# Side-chain swaps in a minibinder against ribosomal protein bL17

A lone aspartate stood out in the binding site on bL17, a large ribosomal subunit protein from the Terrabacteria group. It sat in a loop, on a surface otherwise dominated by lysines, arginines and hydrophobic side chains. Nothing here was measured experimentally: all structures and effects on binding were computed.

Target sequence: MRKLGRPSGHRKMMLKNLTTDLLKYGRIETTEARAREVRRVTEKIITLAKKDDLASRRLVLKQVLDETTVKNLFENIAPKYKDRNGGYVRIIKSAPRRGDATPTAIVELV

Starting binder, 79 residues: MSEELKKQVEKLVKLVNEYLKNGKPGVVKLKSKSGKEYDVKASDVAAQLMDEEVEDYDGIEDAFEFAMEMVILKLEAQQ

Predicted starting complex, target first:
């Protein structure tokens, strides 16, 4: 049986914002740790969006905060991945450039 | 997922989508793991779906199977 525990409210809101931005812009820059979380959540959202019905749209709206982005997800983004299971999001780690203490990464739709 | 379970999930998806669209009630008889039958309402599944986290499932059929299981567990806990 799946765990019923939930992430903290702050972490949930951060993930919603990053997921929405990734879907809206196609790429974002964030920390390496956040990039891995955003990839996991975004891939689940894209999988939900492969089936376009009211239940799927309502579930996506829980996580994607912008209705125009939801429309684009169902109409354009998810159909692109119809023949693929997973692997919709790529993480490109930034090489250390100027001794930046916080590791960053680019997250983009494949 | 067994073929029978897949068919039950597909029927439930349709009933819940009709409920969401126009408020039409729907009920499916389902067996728990203990073998008891429960009348599972489309409205209860719809409410459970909205209480789930995206991290707990993968795709719409999995979300419905999970919601179904949770509704049945809540009904069992009441008995």
């Amino acid at each position: 049986m799946r765990k019923l525990g939930r992430p903290s409210g702050h972490r949930k809101m951060m993930l919603k914002n990053l997921t929405t931005d990734l879907l809206k812009y196609g790429r974002i820059e964030t920390t390496e740790a956040r990039a891995r979380e955003v990839r996991r959540v975004t891939e689940k959202i894209i999988t939900l969006a492969k089936k376009d019905d009211l239940a799927s749209r309502r579930l996506v709206l829980k996580q994607v905060l912008d209705e125009t982005t939801v429309k684009n997800l169902f109409e354009n983004i998810a159909p692109k991945y119809k023949d693929r299971n997973g692997g919709y999001v790529r993480i490109i780690k930034s090489a250390p450039r100027r001794g930046d203490a916080t590791p960053t990464a680019i997250v983009e739709l494949v | 997922m067994s073929e029978e379970l897949k068919k039950q999930v597909e029927k439930l998806v349709k009933l819940v989508n009709e409920y969401l669209k126009n408020g039409k009630p729907g009920v499916v008889k389902l067996k728990s793991k203990s073998g008891k039958e429960y009348d599972v309402k489309a409205s209860d599944v719809a409410a459970q779906l909205m209480d789930e986290e995206v991290e707990d499932y993968d795709g719409i059929e999995d979300a419905f199977e999970f919601a179904m299981e949770m509704v049945i567990l809540k009904l069992e806990a009441q008995q």

In the starting model, binder helix 1 lay against that aspartate, target D53, and its neighbours L54 and A55. Helix 2 met target R58, L59 and K62, the acidic loop after it ran past target R6, K12, R40 and K44, and helix 3 reached target K51 and A55. Each step was made on the best design so far, called the baseline, and compared with it.

## Helix 1 and the acidic loop

In step 1, V13E made predicted binding stronger. The valine in helix 1 had only grazed target D53, whereas the glutamate formed a salt bridge with target K51. The new carboxylate also lay near the like charge of D53, but attraction to the lysine apparently outweighed that cost. V13E entered the baseline.

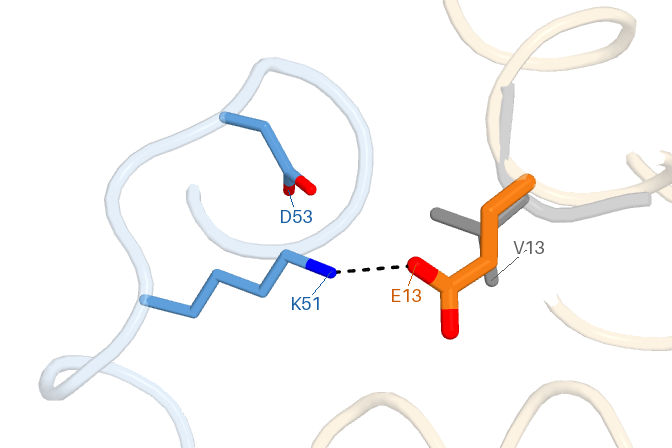
V13E beside target K51 and D53, with the old side chain in gray, the new one in orange and target residues in blue. These views use one predicted model apiece and draw its polar contacts as dashes; only those that persist from model to model count as bonds in the text.

Step 2 paired D58L with D62H, and predicted binding was far weaker. Binder D58, in the loop, had formed a salt bridge with target K44, while binder D62 in helix 3 had no stable partner in this baseline. The variant could not be placed reliably on the target. Loss of the bridge was a plausible cause, though both swaps removed negative charge from a binder facing a basic surface.

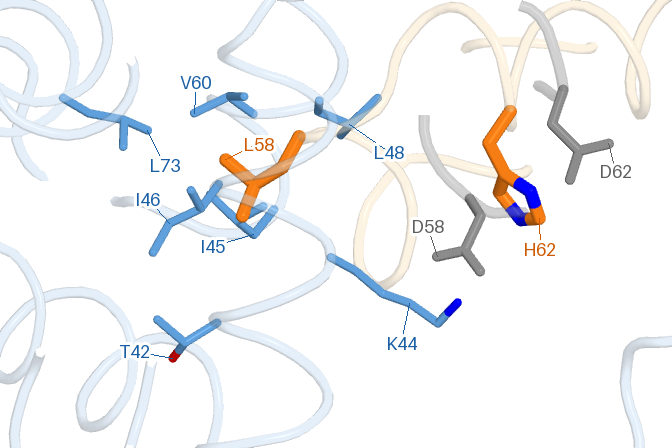
D58L and D62H overlaid on the baseline pose, with target residues including K44, I45 and L48.

The swaps of step 3, K6E and N17E, were expected to hurt greatly. Both lay in helix 1, where K6 had made no lasting contact but N17 had hydrogen-bonded to target D53 and the backbone of target A55. No dependable pose emerged. Glutamate lacks the hydrogen-bond donor of asparagine and would face another acid here, making N17E the likelier cause.

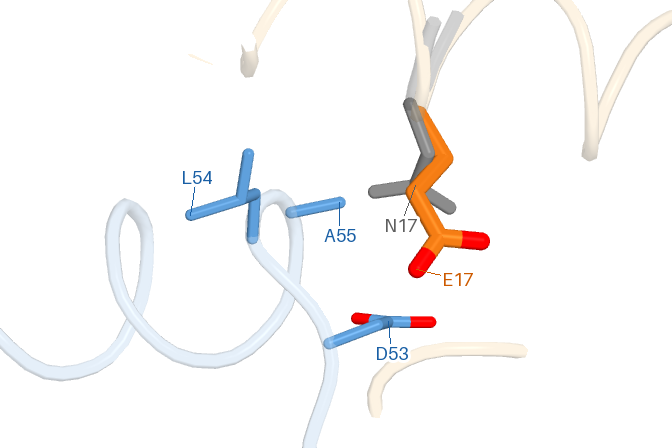
N17E overlaid on the baseline pose near target D53, L54 and A55.

Predicted binding also fell sharply in step 4, with D51T and D56L. Binder D51 in helix 2 had just brushed target K62, and binder D56 in the loop had no steady partner, so direct contacts did not explain why the variant lacked a credible pose. Reduced negative charge or an altered loop shape may have contributed.

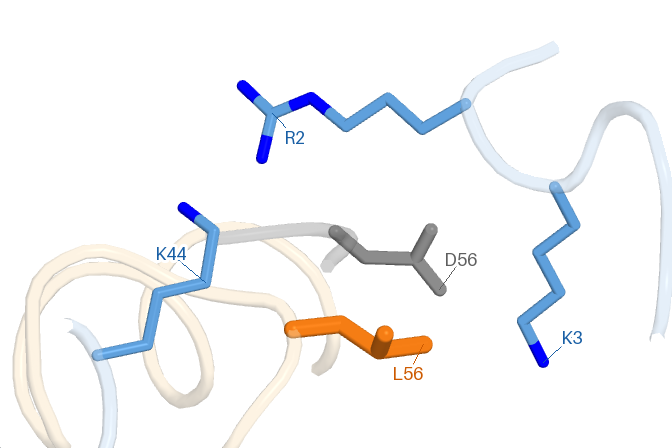
D56L overlaid on the baseline pose near target R2, K3 and K44.

## Helix 2 and the adjoining loop

Step 5, D51E with E52D, left predicted binding essentially unchanged. Binder residue 51 still skimmed target K62, and loop residue 52 kept its hydrogen bond to that lysine through the backbone, which need not depend on side-chain length. Elsewhere, binder I60 gained packing against target S56, while binder V54 lost it against target V41. Preserving both charges probably made the pair tolerable, but it was not carried forward.

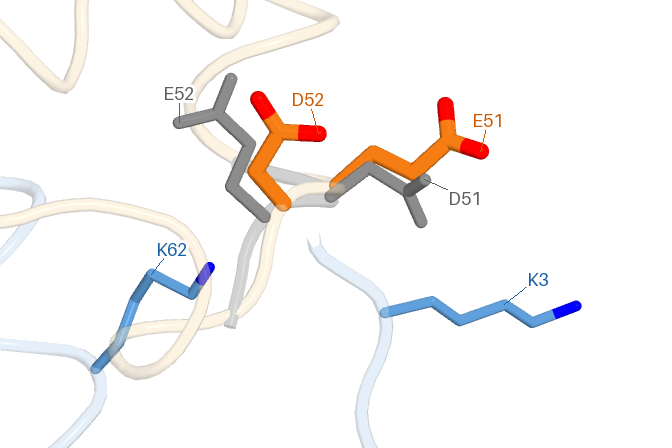
D51E and E52D with target K3 and K62.

In step 6, L49Y and D51Q gave much weaker predicted binding. In helix 2, L49 had rested against target L59, and D51 had lain at the edge of target K62. The variant had no trustworthy pose. A bulkier, more polar tyrosine may have fitted poorly where leucine met leucine, but its effect could not be separated from the loss of the acid.

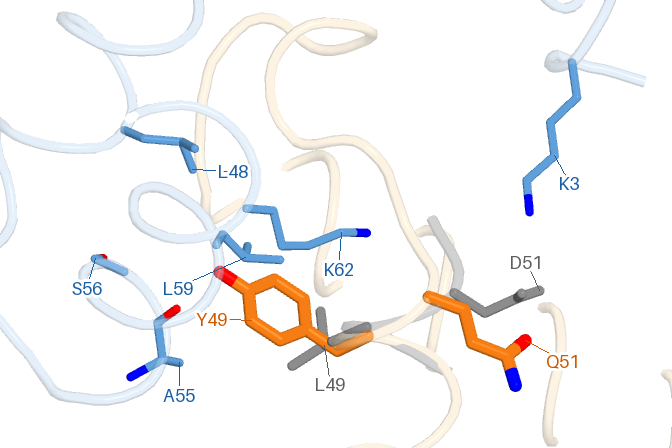
L49Y and D51Q overlaid on the baseline pose, with target residues including A55, L59 and K62.

Step 7 introduced A46M and E55L, which together were expected to help. In helix 2, A46 had made no consistent contact, and the longer methionine reached target R58. In the loop, E55 had been in marginal contact with target K44, whereas the leucine nestled against target R40, V41 and K44. Binder V54 lost its packing against V41 and K44.

Arginine and lysine carry their charges on long hydrocarbon stems, so even a basic patch can offer nonpolar surface. Both swaps may have used it, and neither could be credited alone. Both joined the baseline.

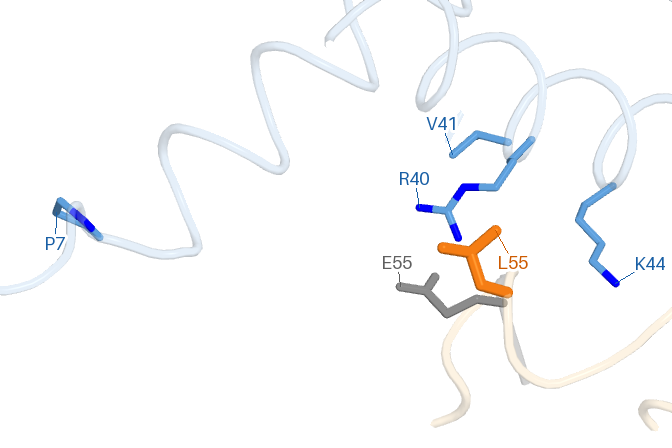
E55L with target P7, R40, V41 and K44.

L55K, the only swap in step 8, made predicted binding far weaker. The leucine's packing against target R40, V41 and K44 gave way to a salt bridge with target E37, the lysine lay close to the positive charge of R40, and the binder shifted on the target. The new bridge apparently could not repay the lost packing and added repulsion. Binder L55 was retained.

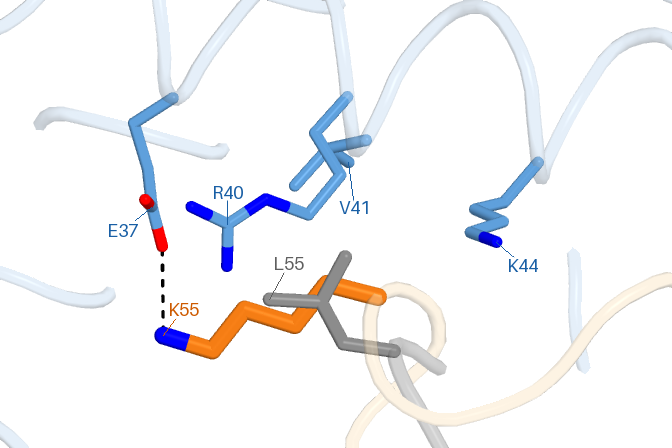
L55K with target E37, R40, V41 and K44.

Step 9 combined L49F and M50I in helix 2 and was expected to hurt badly. Binder L49 had contacted target L59, while M50 had lain along target K62 and hydrogen-bonded to it through the backbone. The variant's placement was uncertain. Since both replacements were hydrophobic, shape seemed to matter: the aromatic ring, the β-branched isoleucine or both may have been a poor fit.

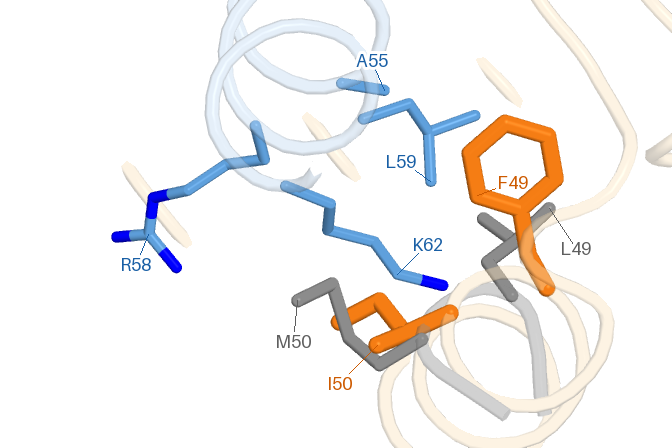
L49F and M50I overlaid on the baseline pose near target A55, R58, L59 and K62.

With E52D and L73E in step 10, predicted binding was stronger. Binder loop residue 52 kept its backbone hydrogen bond to target K62, binder residue 73 had no settled target contact before or after, and binder L49 gained a backbone hydrogen bond to K62.

The swapped residues' own contacts did not explain the gain. E52D had brought no net benefit alongside D51E in step 5, so the added negative charge of L73E may have helped at a distance, but neither swap was tested alone. Both were carried forward.

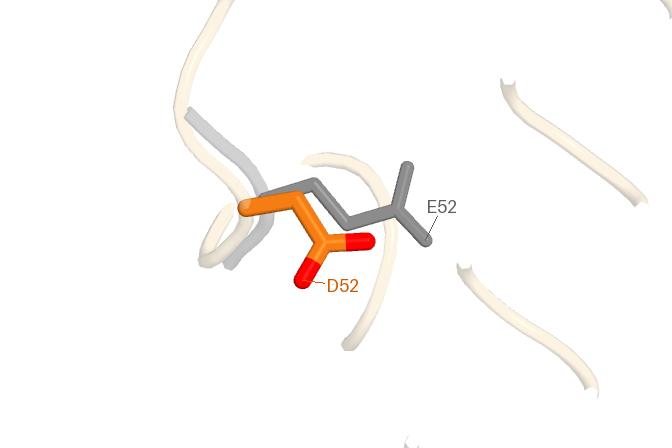
E52D in the binder, with no target residue near enough to be drawn.

## Contacts around target D53 and K44

Step 11, N17I with V54D, weakened predicted binding greatly. In helix 1, N17 had hydrogen-bonded to target D53 and the backbone of target L54 and A55. In the binder loop, V54 had packed against target V41 and Q63. No reliable complex was obtained. Either mismatch could have been responsible, since an isoleucine side chain cannot make those bonds and aspartate would bring charge into a partly nonpolar contact.

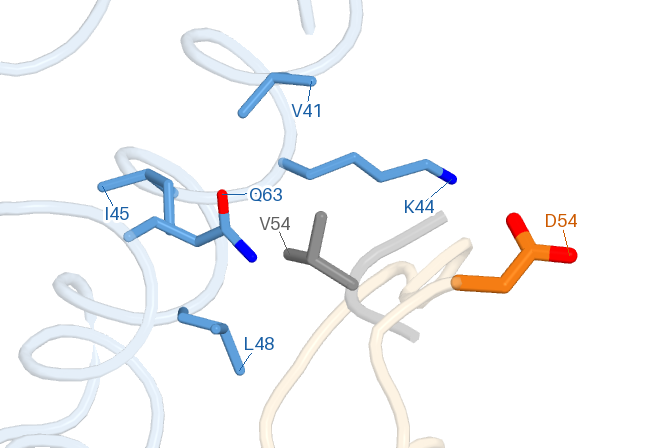
V54D overlaid on the baseline pose, with target residues including V41, I45 and Q63.

In step 12, E13D and D58E led to far weaker predicted binding. Binder E13 in helix 1 had paired with target K51, and binder D58 in the loop with target K44. Although both charges were preserved, the variant found no convincing pose. This suggested that reach mattered for at least one salt bridge, as one side chain became a methylene shorter and the other a methylene longer.

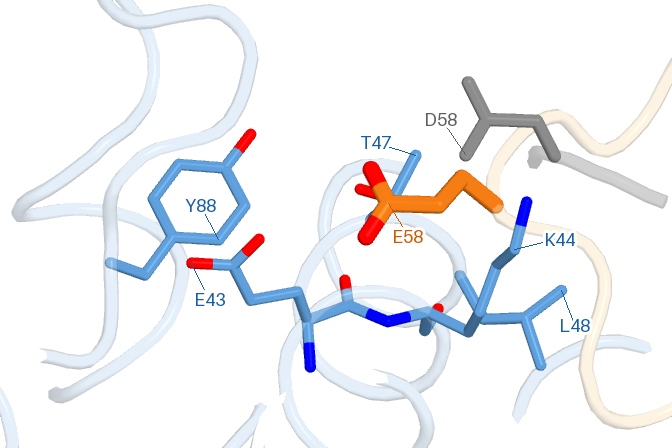
D58E overlaid on the baseline pose, with target residues including E43, K44 and T47.

Step 13 made D58Y alone, a swap expected to hurt severely. It removed the loop carboxylate that had paired with target K44, and the binder could no longer be positioned with confidence. Here the effect belonged to a single position. Together with steps 2 and 12, it suggested a need for a short acid, whether for the bridge, the loop's shape or both.

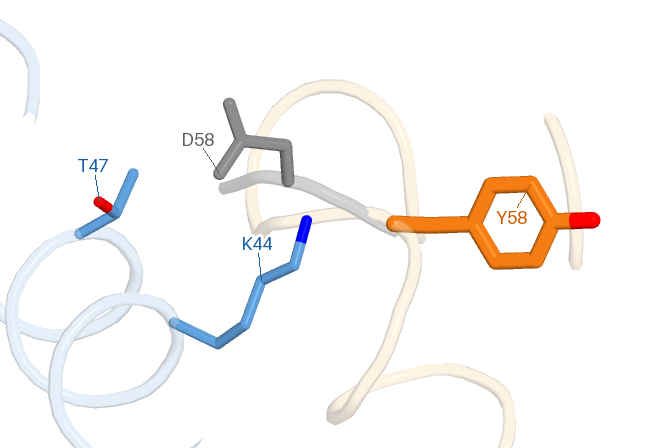
D58Y overlaid on the baseline pose near target K44 and T47.

Predicted binding was much weaker after L20E and M50Y in step 14. Binder L20 in helix 1 had covered target L54 and A55, and M50 in helix 2 had held target K62 through packing and a backbone hydrogen bond. The new pose was unresolved. A charge against the nonpolar patch, a rigid ring in place of flexible methionine, or both could have accounted for the loss.

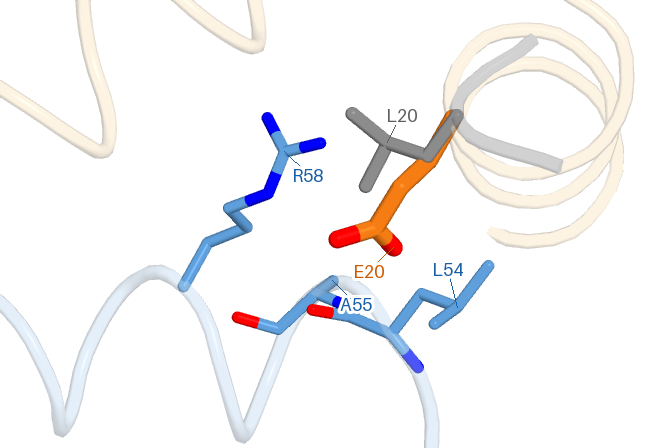
L20E overlaid on the baseline pose near target L54, A55 and R58.

Step 15 placed N17F and K21W in helix 1, at a large cost to predicted binding. Binder N17 had supplied hydrogen bonds along target D53 to A55, and K21 had leaned on target L54. The variant gave no well-defined complex. The large rings may have crowded this corner, and phenylalanine, like the earlier replacements for N17, lacked a side-chain hydrogen-bond donor.

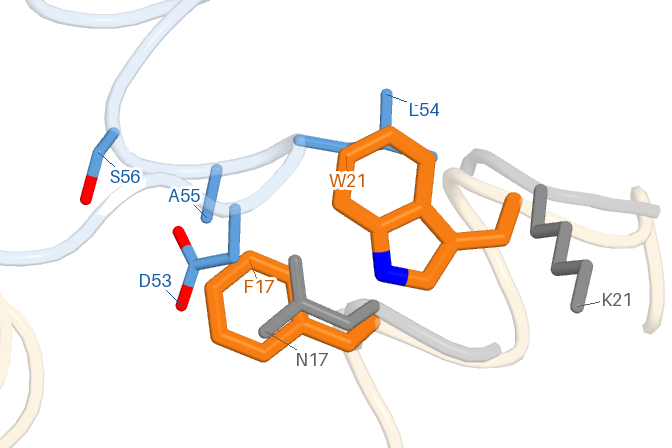
N17F and K21W overlaid on the baseline pose near target D53, L54, A55 and S56.

In step 16, the loop swaps D52S and D58V made predicted binding far weaker. Binder D52 had bonded to target K62 through its backbone, which serine could in principle also do, but valine could not replace the salt bridge from binder D58 to target K44. With no secure pose to inspect, D58V was the stronger suspect given step 13, although D52S also removed a charge.

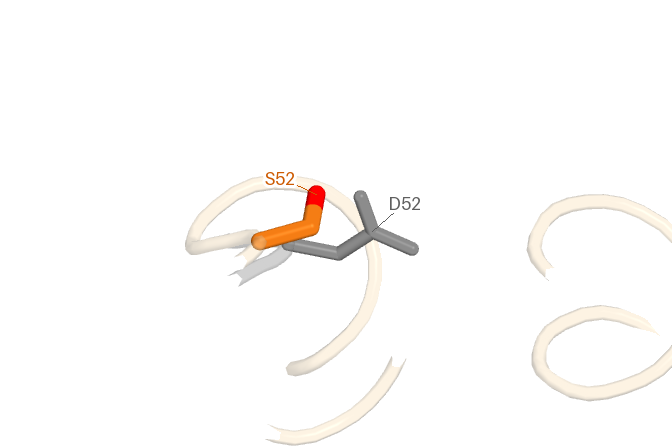
D52S in the binder, with no target residue within drawing range.

## The interface as a whole

The best design was the baseline set in step 10, carrying V13E, A46M, E52D, E55L and L73E. Its predicted binding was far stronger than that of the start, and its interface was modelled with confidence.

Final binder: MSEELKKQVEKLEKLVNEYLKNGKPGVVKLKSKSGKEYDVKASDVMAQLMDDEVLDYDGIEDAFEFAMEMVIEKLEAQQ

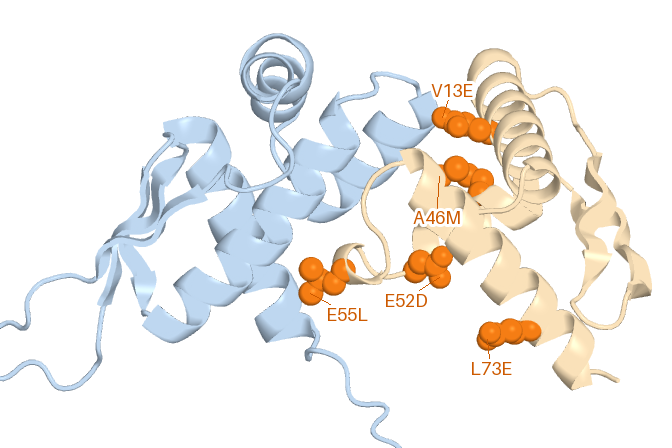
The final complex, with the target in pale blue, the binder in pale orange and side chains that differ from the start as orange spheres.

The predictions favored an acidic binder with carboxylates placed to meet the target's basic residues. The best-supported were aspartate at binder position 58, facing target K44, and glutamate at 13, facing target K51. Binder E53 also bridged to target R6 and K12, and binder E61 to target K51, though neither was varied. Opposite target D53, the models favored asparagine at 17, a small neutral side chain able to bond to both the acid and the nearby backbone.

Aliphatic packing complemented these charges. The favored binder had L55 against target R40, V41 and K44, and M46 against target R58. It retained L20 on target L54 and A55, L49 on target L59, V54 on target V41, and M50 beside target K62, a lysine also held by the binder's backbone.

The predictions argued most directly against lysine at binder position 55 and tyrosine at 58. On the less certain evidence of paired swaps, they also disfavored other replacements at 58, loss of the amide at 17, aromatic rings at 49 or 50, acids at the nonpolar positions 20 and 54, and removal of negative charge in and around the loop.